The target is a focal adhesion kinase targeting (FAT) domain-containing protein from Euteleostomi.

Target sequence: MLWDDIPEPEFPKKPQNPSQIEGTQKLLNKDLANLISKMRLAQQNSGTSLSSEFQRQMLTASHALAVDAKNLLDAVDQAKLQANLAKPCSE

Starting minibinder sequence: SSSEEREIIAKLFAIAVLIKSLRNPGKDIEEIKEEIRERASALLESADIDYDEIKEEVDEKIEEYSRELQ

Backbone model:
Amino acid sequence: MLWDDIPEPEFPKKPQNPSQIEGTQKLLNKDLANLISKMRLAQQNSGTSLSSEFQRQMLTASHALAVDAKNLLDAVDQAKLQANLAKPCSE
Amino acid sequence: SSSEEREIIAKLFAIAVLIKSLRNPGKDIEEIKEEIRERASALLESADIDYDEIKEEVDEKIEEYSRELQ
């Protein structure tokens, strides 16, 4: 039951620092593929002695995804801010 | 509420639903979706997204990722 001490990740709240959208999209896609792989292992092993370990790996991968999703949302917000700063202020 | 934000959030939502479903076998998926909506409410508000706007994409991602788990 040791993996039960790892909480499910929180949804991202507020971005802190901008990052390149294209680079962070690639990292997010890699995280998704890795997480899906861990989810499949957790499902396949739900009835085996390895169930707790694969659920632990799944939850760890989900935290990495949450961090990288936050960075991507930060980059999108910065792109929106840059677009707004380029507009006339009387709009 | 750019199309990029909507897609990212739909993916996150779908994944959260599936993780909770895997951890709670037999739980009604509509109850799980409602719980995830509550957890994601701050994110949806900050992105200016009404859940109804992304509901179909979320359901599509759930189906897509569920097939990848087979």
């Amino acid at each position: 039951m040791l993996w039960d001490d790892i909480p499910e990740p929180e949804f991202p709240k507020k971005p802190q620092n901008p990052s390149q959208i294209e680079g962070t999209q690639k990292l997010l896609n890699k995280d998704l593929a890795n997480l899906i792989s861990k989810m499949r292992l957790a499902q396949q092993n739900s009835g085996t002695s390895l169930s707790s370990e694969f659920q632990r790996q799944m939850l760890t991968a989900s935290h990495a995804l949450a961090v990288d999703a936050k960075n991507l949302l930060d980059a999108v917000d910065q792109a929106k801010l840059q677009a707004n700063l380029a507009k006339p202020c009387s709009e | 509420s750019s199309s990029e934000e909507r897609e990212i959030i739909a993916k996150l939502f779908a994944i959260a639903v599936l993780i909770k479903s895997l951890r709670n076998p037999g739980k009604d998926i509509e109850e799980i979706k409602e719980e995830i909506r509550e957890r994601a409410s701050a994110l949806l508000e900050s992105a200016d997204i009404d859940y109804d706007e992304i509901k179909e994409e979320v359901d599509e991602k759930i189906e897509e990722y569920s097939r990848e788990l087979q």

All structures and changes in binding described here are computed predictions, not laboratory measurements.

## Mutant 1

The starting binder is our parent sequence, the best design so far. What happens when its first helix takes the change I8→L?

Prediction: The effect is neutral. Leucine lies against the same target residues as isoleucine, L28, L72 and L73, although binder I15 loses touch with target L65. This greasy patch seems to accept either shape. The parent sequence keeps I8.

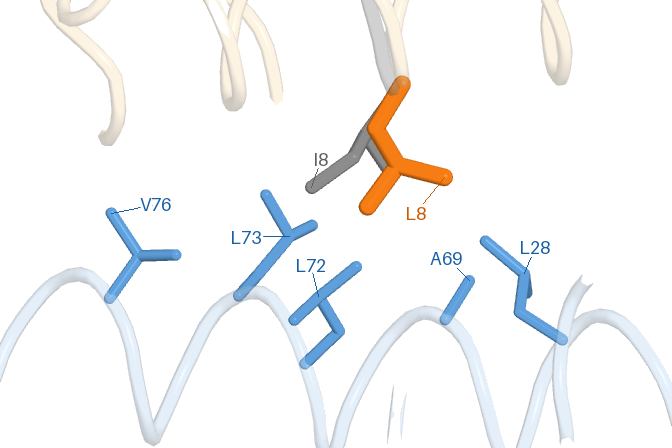
I8→L beside target L28, L72 and L73, with the old side chain in gray, the new one in orange and target residues in blue. Throughout, dashed lines are the polar contacts of just the one model drawn; only those that persist from model to model count as bonds in the text.

## Mutant 2

What if the binder takes I8→A together with Y65→F in its third helix?

Prediction: The pair is computed to be unfavorable, and the binder can no longer be placed reliably. Alanine is probably too short to fill the space I8 occupies among the target's leucines. Phenylalanine removes the hydroxyl from a ring that rests on target I36. Either loss could matter, and neither change is kept.

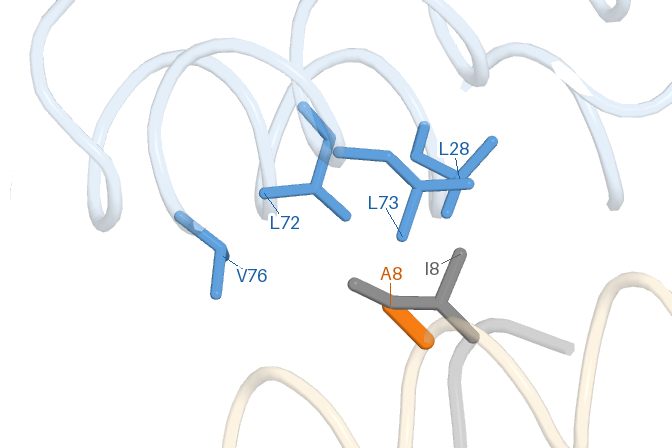
I8→A with target L28, L72, L73 and V76.

## Mutant 3

How does the binder respond to A16→I in the first helix and E68→Y in the third?

Prediction: The effect is negative. Binder A16 has no steady partner, whereas isoleucine reaches target F11. Tyrosine keeps the contact E68 makes with target I36 and adds a backbone hydrogen bond with target R40. These apparent gains do not explain the decline, and the parent sequence stands.

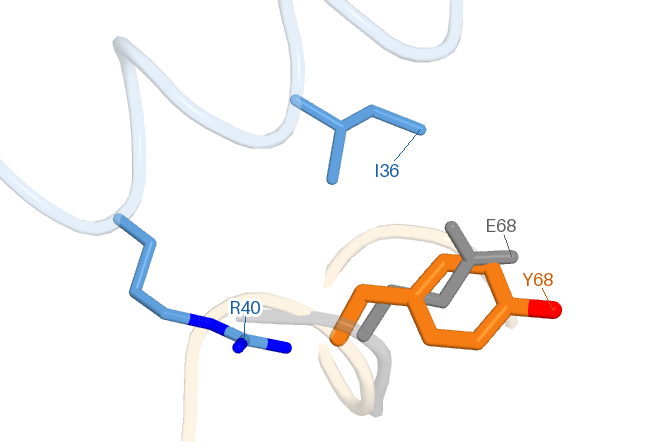
E68→Y with target I36 and R40.

## Mutant 4

Does shortening an acidic side chain in the binder's first helix, E5→D, make a difference?

Prediction: The effect is negligible. Binder E5 leans on target V76 and forms a salt bridge with target K80, but also sits near the like charge of target D77. Aspartate leans on target L73 instead and keeps both the attraction and the repulsion, which may be why so little changes. E5 stays.

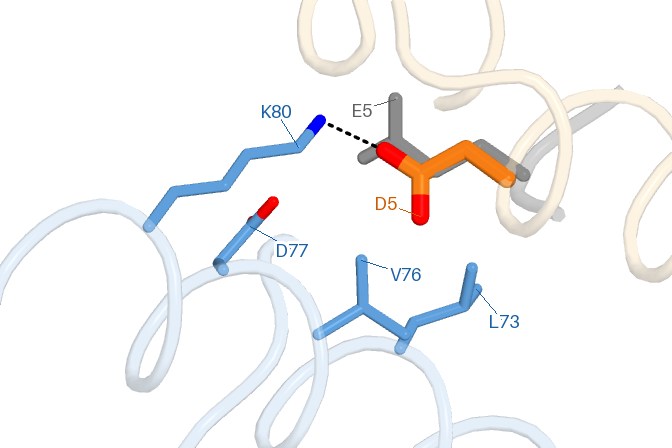
E5→D with target L73, V76, D77 and K80.

## Mutant 5

What follows from L12→Y and Y65→T in the binder?

Prediction: The effect is strongly negative, with no dependable bound arrangement. Binder L12 nestles against target L65 and A69, a nonpolar surface that may not accommodate a larger ring with a polar tip. Threonine, meanwhile, offers much less than tyrosine to cover target I36. The two effects cannot be separated, and both changes are dropped.

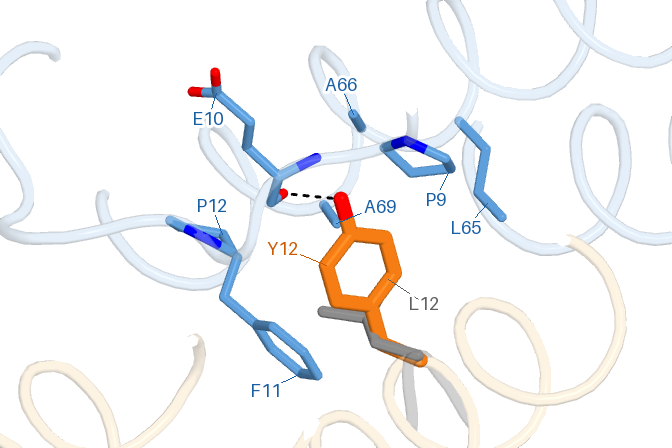
L12→Y with target F11, P12, L65 and A69.

## Mutant 6

How does the binder fare with a small residue, L12→S, alongside R39→E in its second helix?

Prediction: This mutant is computed to be highly unfavorable, and its position on the target is uncertain. Serine would leave target L65 and A69 without their hydrophobic partner. Binder R39 has no steady target contact in the parent sequence, but reversing its charge could still contribute. Neither change is retained.

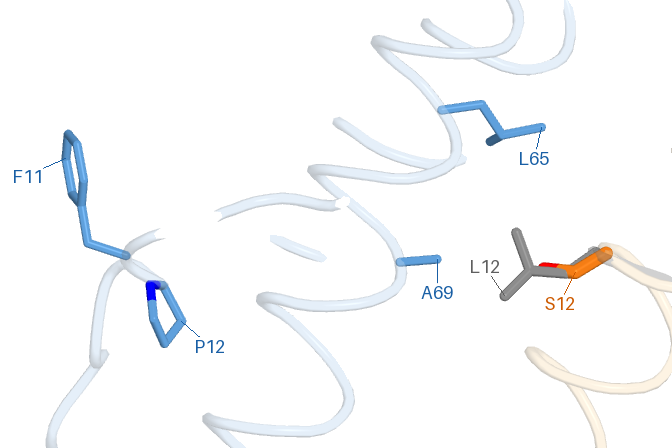
L12→S with target F11, P12, L65 and A69.

## Mutant 7

What about L12→W, paired with L43→S in the binder's second helix?

Prediction: The effect is sharply negative, and no trustworthy complex emerges. Tryptophan is hydrophobic but may be too bulky for leucine's place against target L65 and A69. Binder L43 only grazes target L73, though serine there might also weaken the binder's own fold. The parent sequence is unchanged.

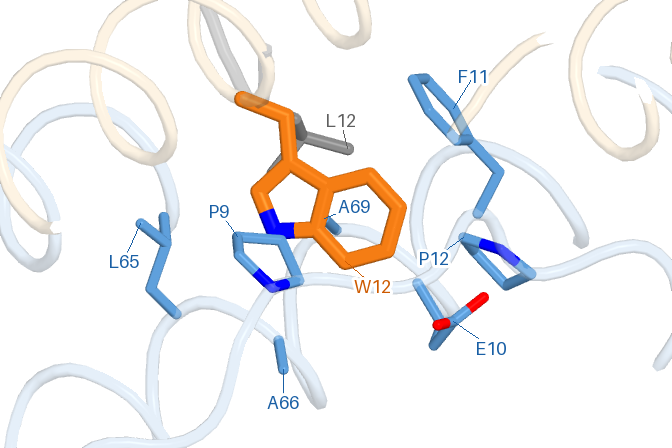
L12→W with target F11, P12, L65 and A69.

## Mutant 8

Suppose the binder takes L22→M in the first helix and L69→F near the end of the third. What is the result?

Prediction: The two come out about level with the parent sequence. Binder L22 touches target M39 and Q43, and methionine adds A42 and M58. Binder L69 rests on target M39, and phenylalanine adds R40 and Q43. Binder I19, however, loses target M39. Broader contact does not guarantee better predicted binding, and the pair is set aside.

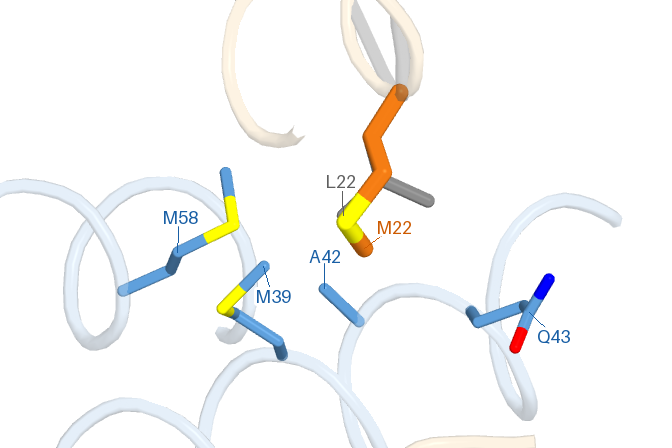
L22→M with target M39, A42, Q43 and M58.

## Mutant 9

What happens when I8→L is combined with L69→E in the binder?

Prediction: The combination is computed to be very unfavorable, leaving the binding geometry unresolved. Leucine at binder position 8 is tolerated alone, so suspicion falls on the glutamate, which replaces a hydrophobic partner of target M39 with a charge. The mutant is discarded.

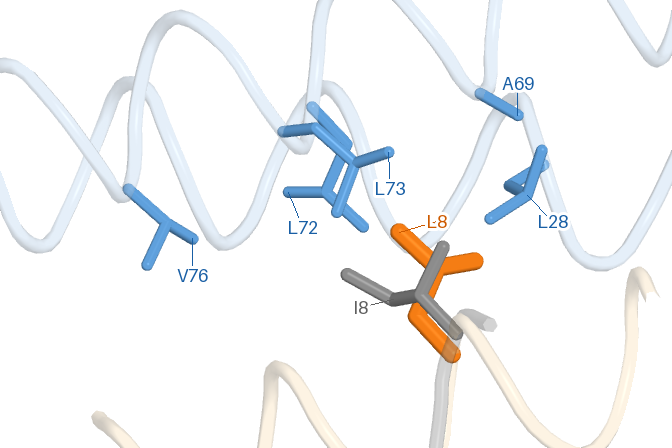
I8→L with target L28, L72 and L73.

## Mutant 10

How do L12→W and I15→K, about a turn apart on the binder's first helix, work together?

Prediction: Their effect is strongly negative, and the binder finds no convincing placement. Binder I15 sits among target L32, L35 and L65, where burying lysine's charge would be costly. Tryptophan may also crowd the neighboring site at target L65 and A69. Either could be responsible, so L12 and I15 both remain.

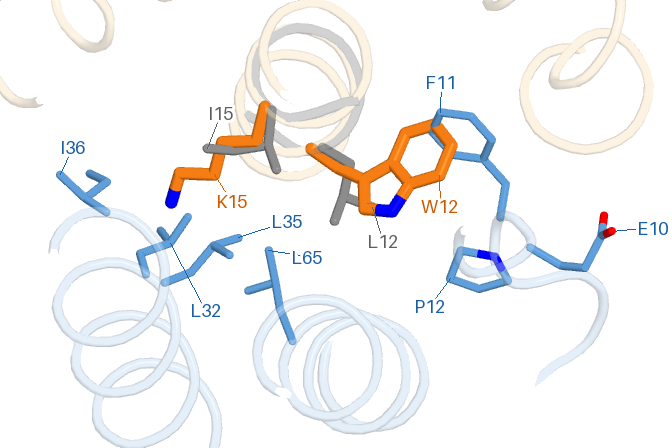
I15→K and L12→W, overlaid on the parent's bound structure, with target F11, L32, L35 and L65.

## Mutant 11

What does the binder change L69→E do by itself?

Prediction: It is computed to be highly unfavorable, again without a reliable complex. This change alone is enough to account for the decline in mutant 9. Target R40 is nearby, yet any attraction to it apparently cannot replace leucine's nonpolar contact with target M39. Glutamate is not adopted.

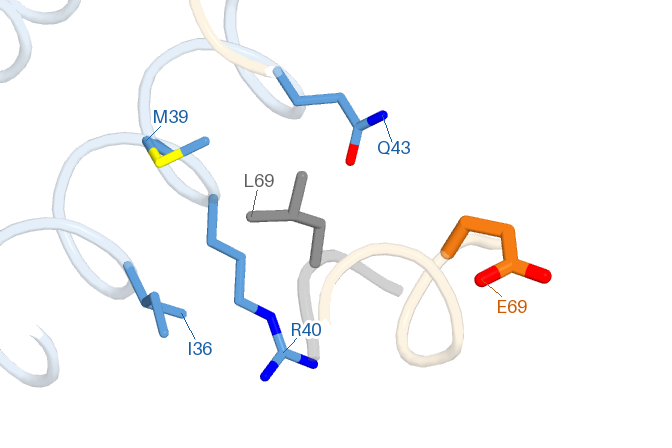
L69→E, overlaid on the parent's bound structure, with target I36, M39, R40 and Q43.

## Mutant 12

What if the binder gets an uncharged polar residue, L69→N, along with E4→D near its N-terminus?

Prediction: The effect is heavily negative, and the docking becomes uncertain. Binder E4 merely brushes target Q25, so asparagine is the likelier cause, though it is not tested alone. Together with the glutamate result, this suggests that target M39 needs a hydrophobic neighbor. Both changes are left behind.

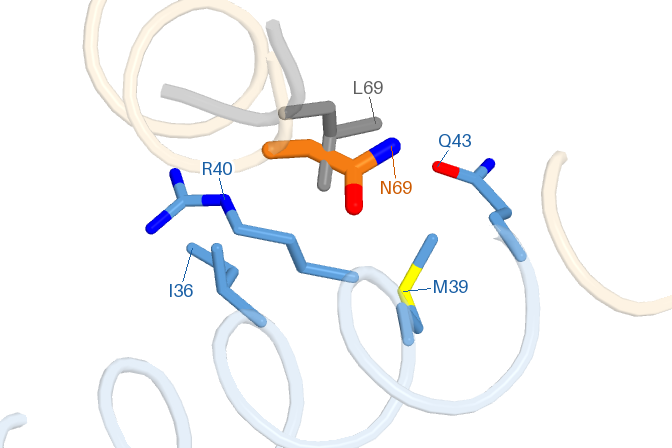
L69→N with target I36, M39, R40 and Q43.

## Mutant 13

Does it matter if the binder's leucine becomes its isomer, L69→I?

Prediction: The effect is positive. Isoleucine holds on to target M39 and also meets R40 and Q43, while binder I19 loses its contact with target M39. Phenylalanine reaches the same residues in mutant 8 with no net gain, so the contacts alone do not explain the improvement. Isoleucine's compact, branched shape may simply fit better. I69 joins the parent sequence.

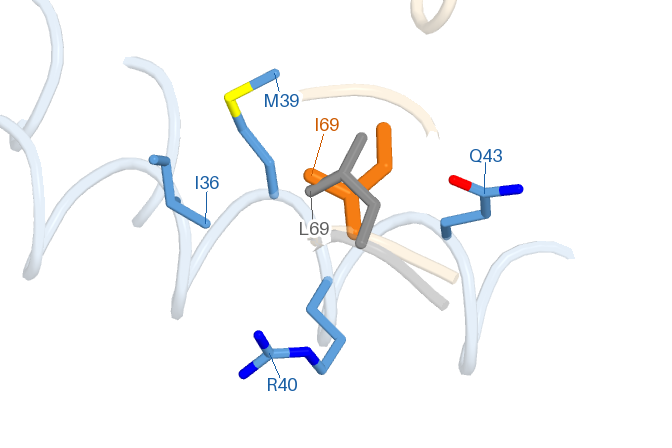
L69→I with target I36, M39, R40 and Q43.

## Mutant 14

With I69 in place, what comes of E5→I and L22→H in the binder?

Prediction: They are computed to be strongly unfavorable. Isoleucine keeps target V76 but gives up L73 and the K80 salt bridge, while also removing the repulsion with D77. Histidine hydrogen-bonds to target Q55 and touches M58, but leaves M39 and Q43.

Elsewhere, binder L12 gains target L28, and binder S46 gains a backbone hydrogen bond with target K80. However, binder I8 loses target L73, and binder I15 loses target L35 and L65. The new polar bonds seem poor compensation for disturbed hydrophobic packing. Neither change can be singled out, and neither is kept.

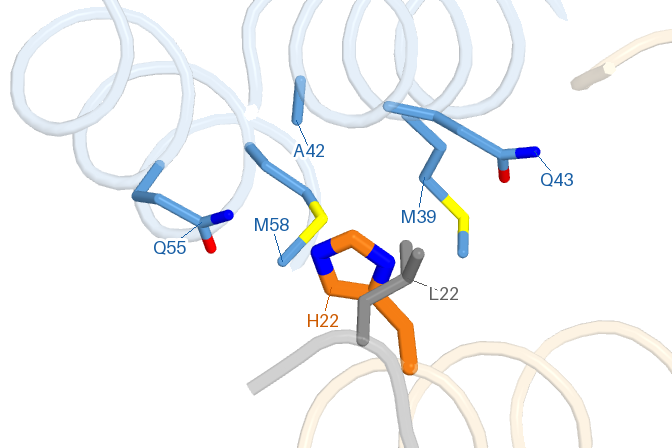
L22→H with target M39, Q43, Q55 and M58.

## Mutant 15

How does the binder do with L22→I and L43→Y?

Prediction: The pair is computed to be favorable. Isoleucine stays on target M39 and trades Q43 for M58, plausibly a good match between a hydrophobic side chain and two methionines. Tyrosine, like the leucine it replaces, only skims target L73, and binder A16 loses a contact with target W3. The gain cannot be assigned to either change, and both enter the parent sequence.

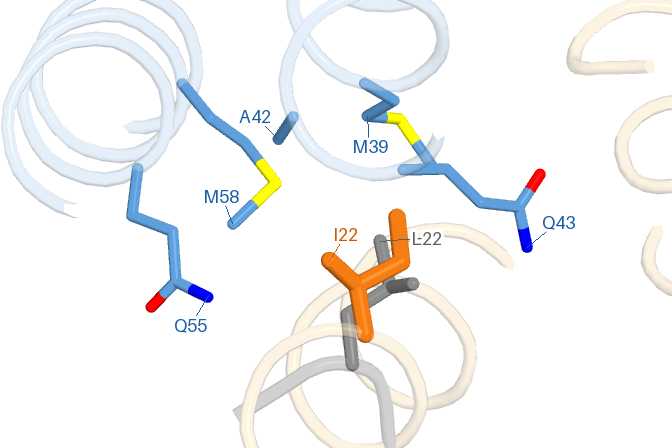
L22→I with target M39, Q43 and M58.

## Mutant 16

What is the effect of E5→K together with I19→M in the binder's first helix?

Prediction: The effect is positive. Lysine keeps target L73 and V76 and gives up the bridge to K80, but turns the repulsion with target D77 into a salt bridge. Binder I19 touches target L35 and M58, and the longer, flexible methionine extends this to M39, L59 and S62. Binder F13 and R39 also gain contact with target W3. Better charge pairing and fuller packing may both contribute, and both changes are carried forward.

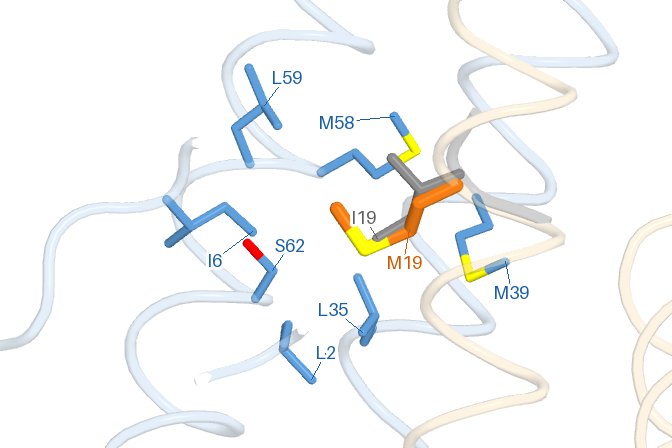
I19→M with target L35, M39, M58, L59 and S62.

## What the target wants

The best design carries E5→K, I19→M, L22→I, L43→Y and L69→I. It is predicted to bind far better than the starting sequence, and its interface is modelled with confidence.

Final sequence: SSSEKREIIAKLFAIAVLMKSIRNPGKDIEEIKEEIRERASAYLESADIDYDEIKEEVDEKIEEYSREIQ

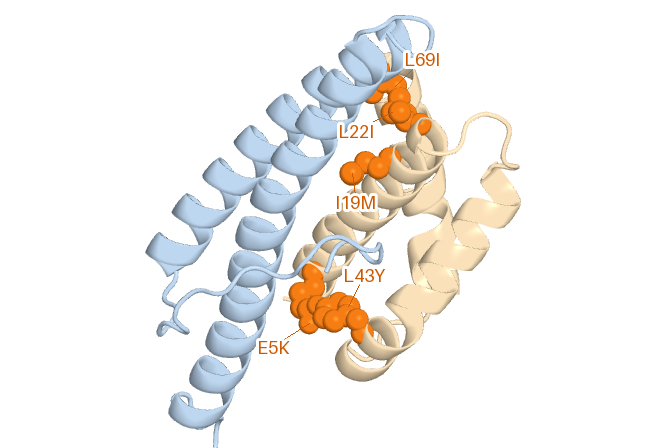
The final complex, with the target in pale blue, the binder in pale orange and side chains that differ from the start as orange spheres.

The predictions favor a stripe of medium-sized hydrophobic side chains along the binder's first helix. Isoleucine or leucine at position 8 meets target L72 and L73, while binder L12 and I15 cover target L32, L35, L65 and A69. Binder L18, M19 and I22 gather around target M39, with the latter two reaching M58. From the third helix, binder Y65 covers target I36, and binder I69, the only change that improves the prediction by itself, suits target M39, R40 and Q43.

At the edges, the favored design pairs binder K5 with target D77, and binder R39 with target D4 and D5. It also surrounds target W3 with binder L12, F13, I36, R39, A40 and Y43, although this loop's contribution is never tested separately.

The predictions argue most directly against a charge at binder position 69, and probably against any polar residue there. With less certainty, because these changes come in pairs, they disfavor alanine at binder position 8, serine or large aromatics at 12, lysine at 15, histidine at 22 and the loss of tyrosine at 65.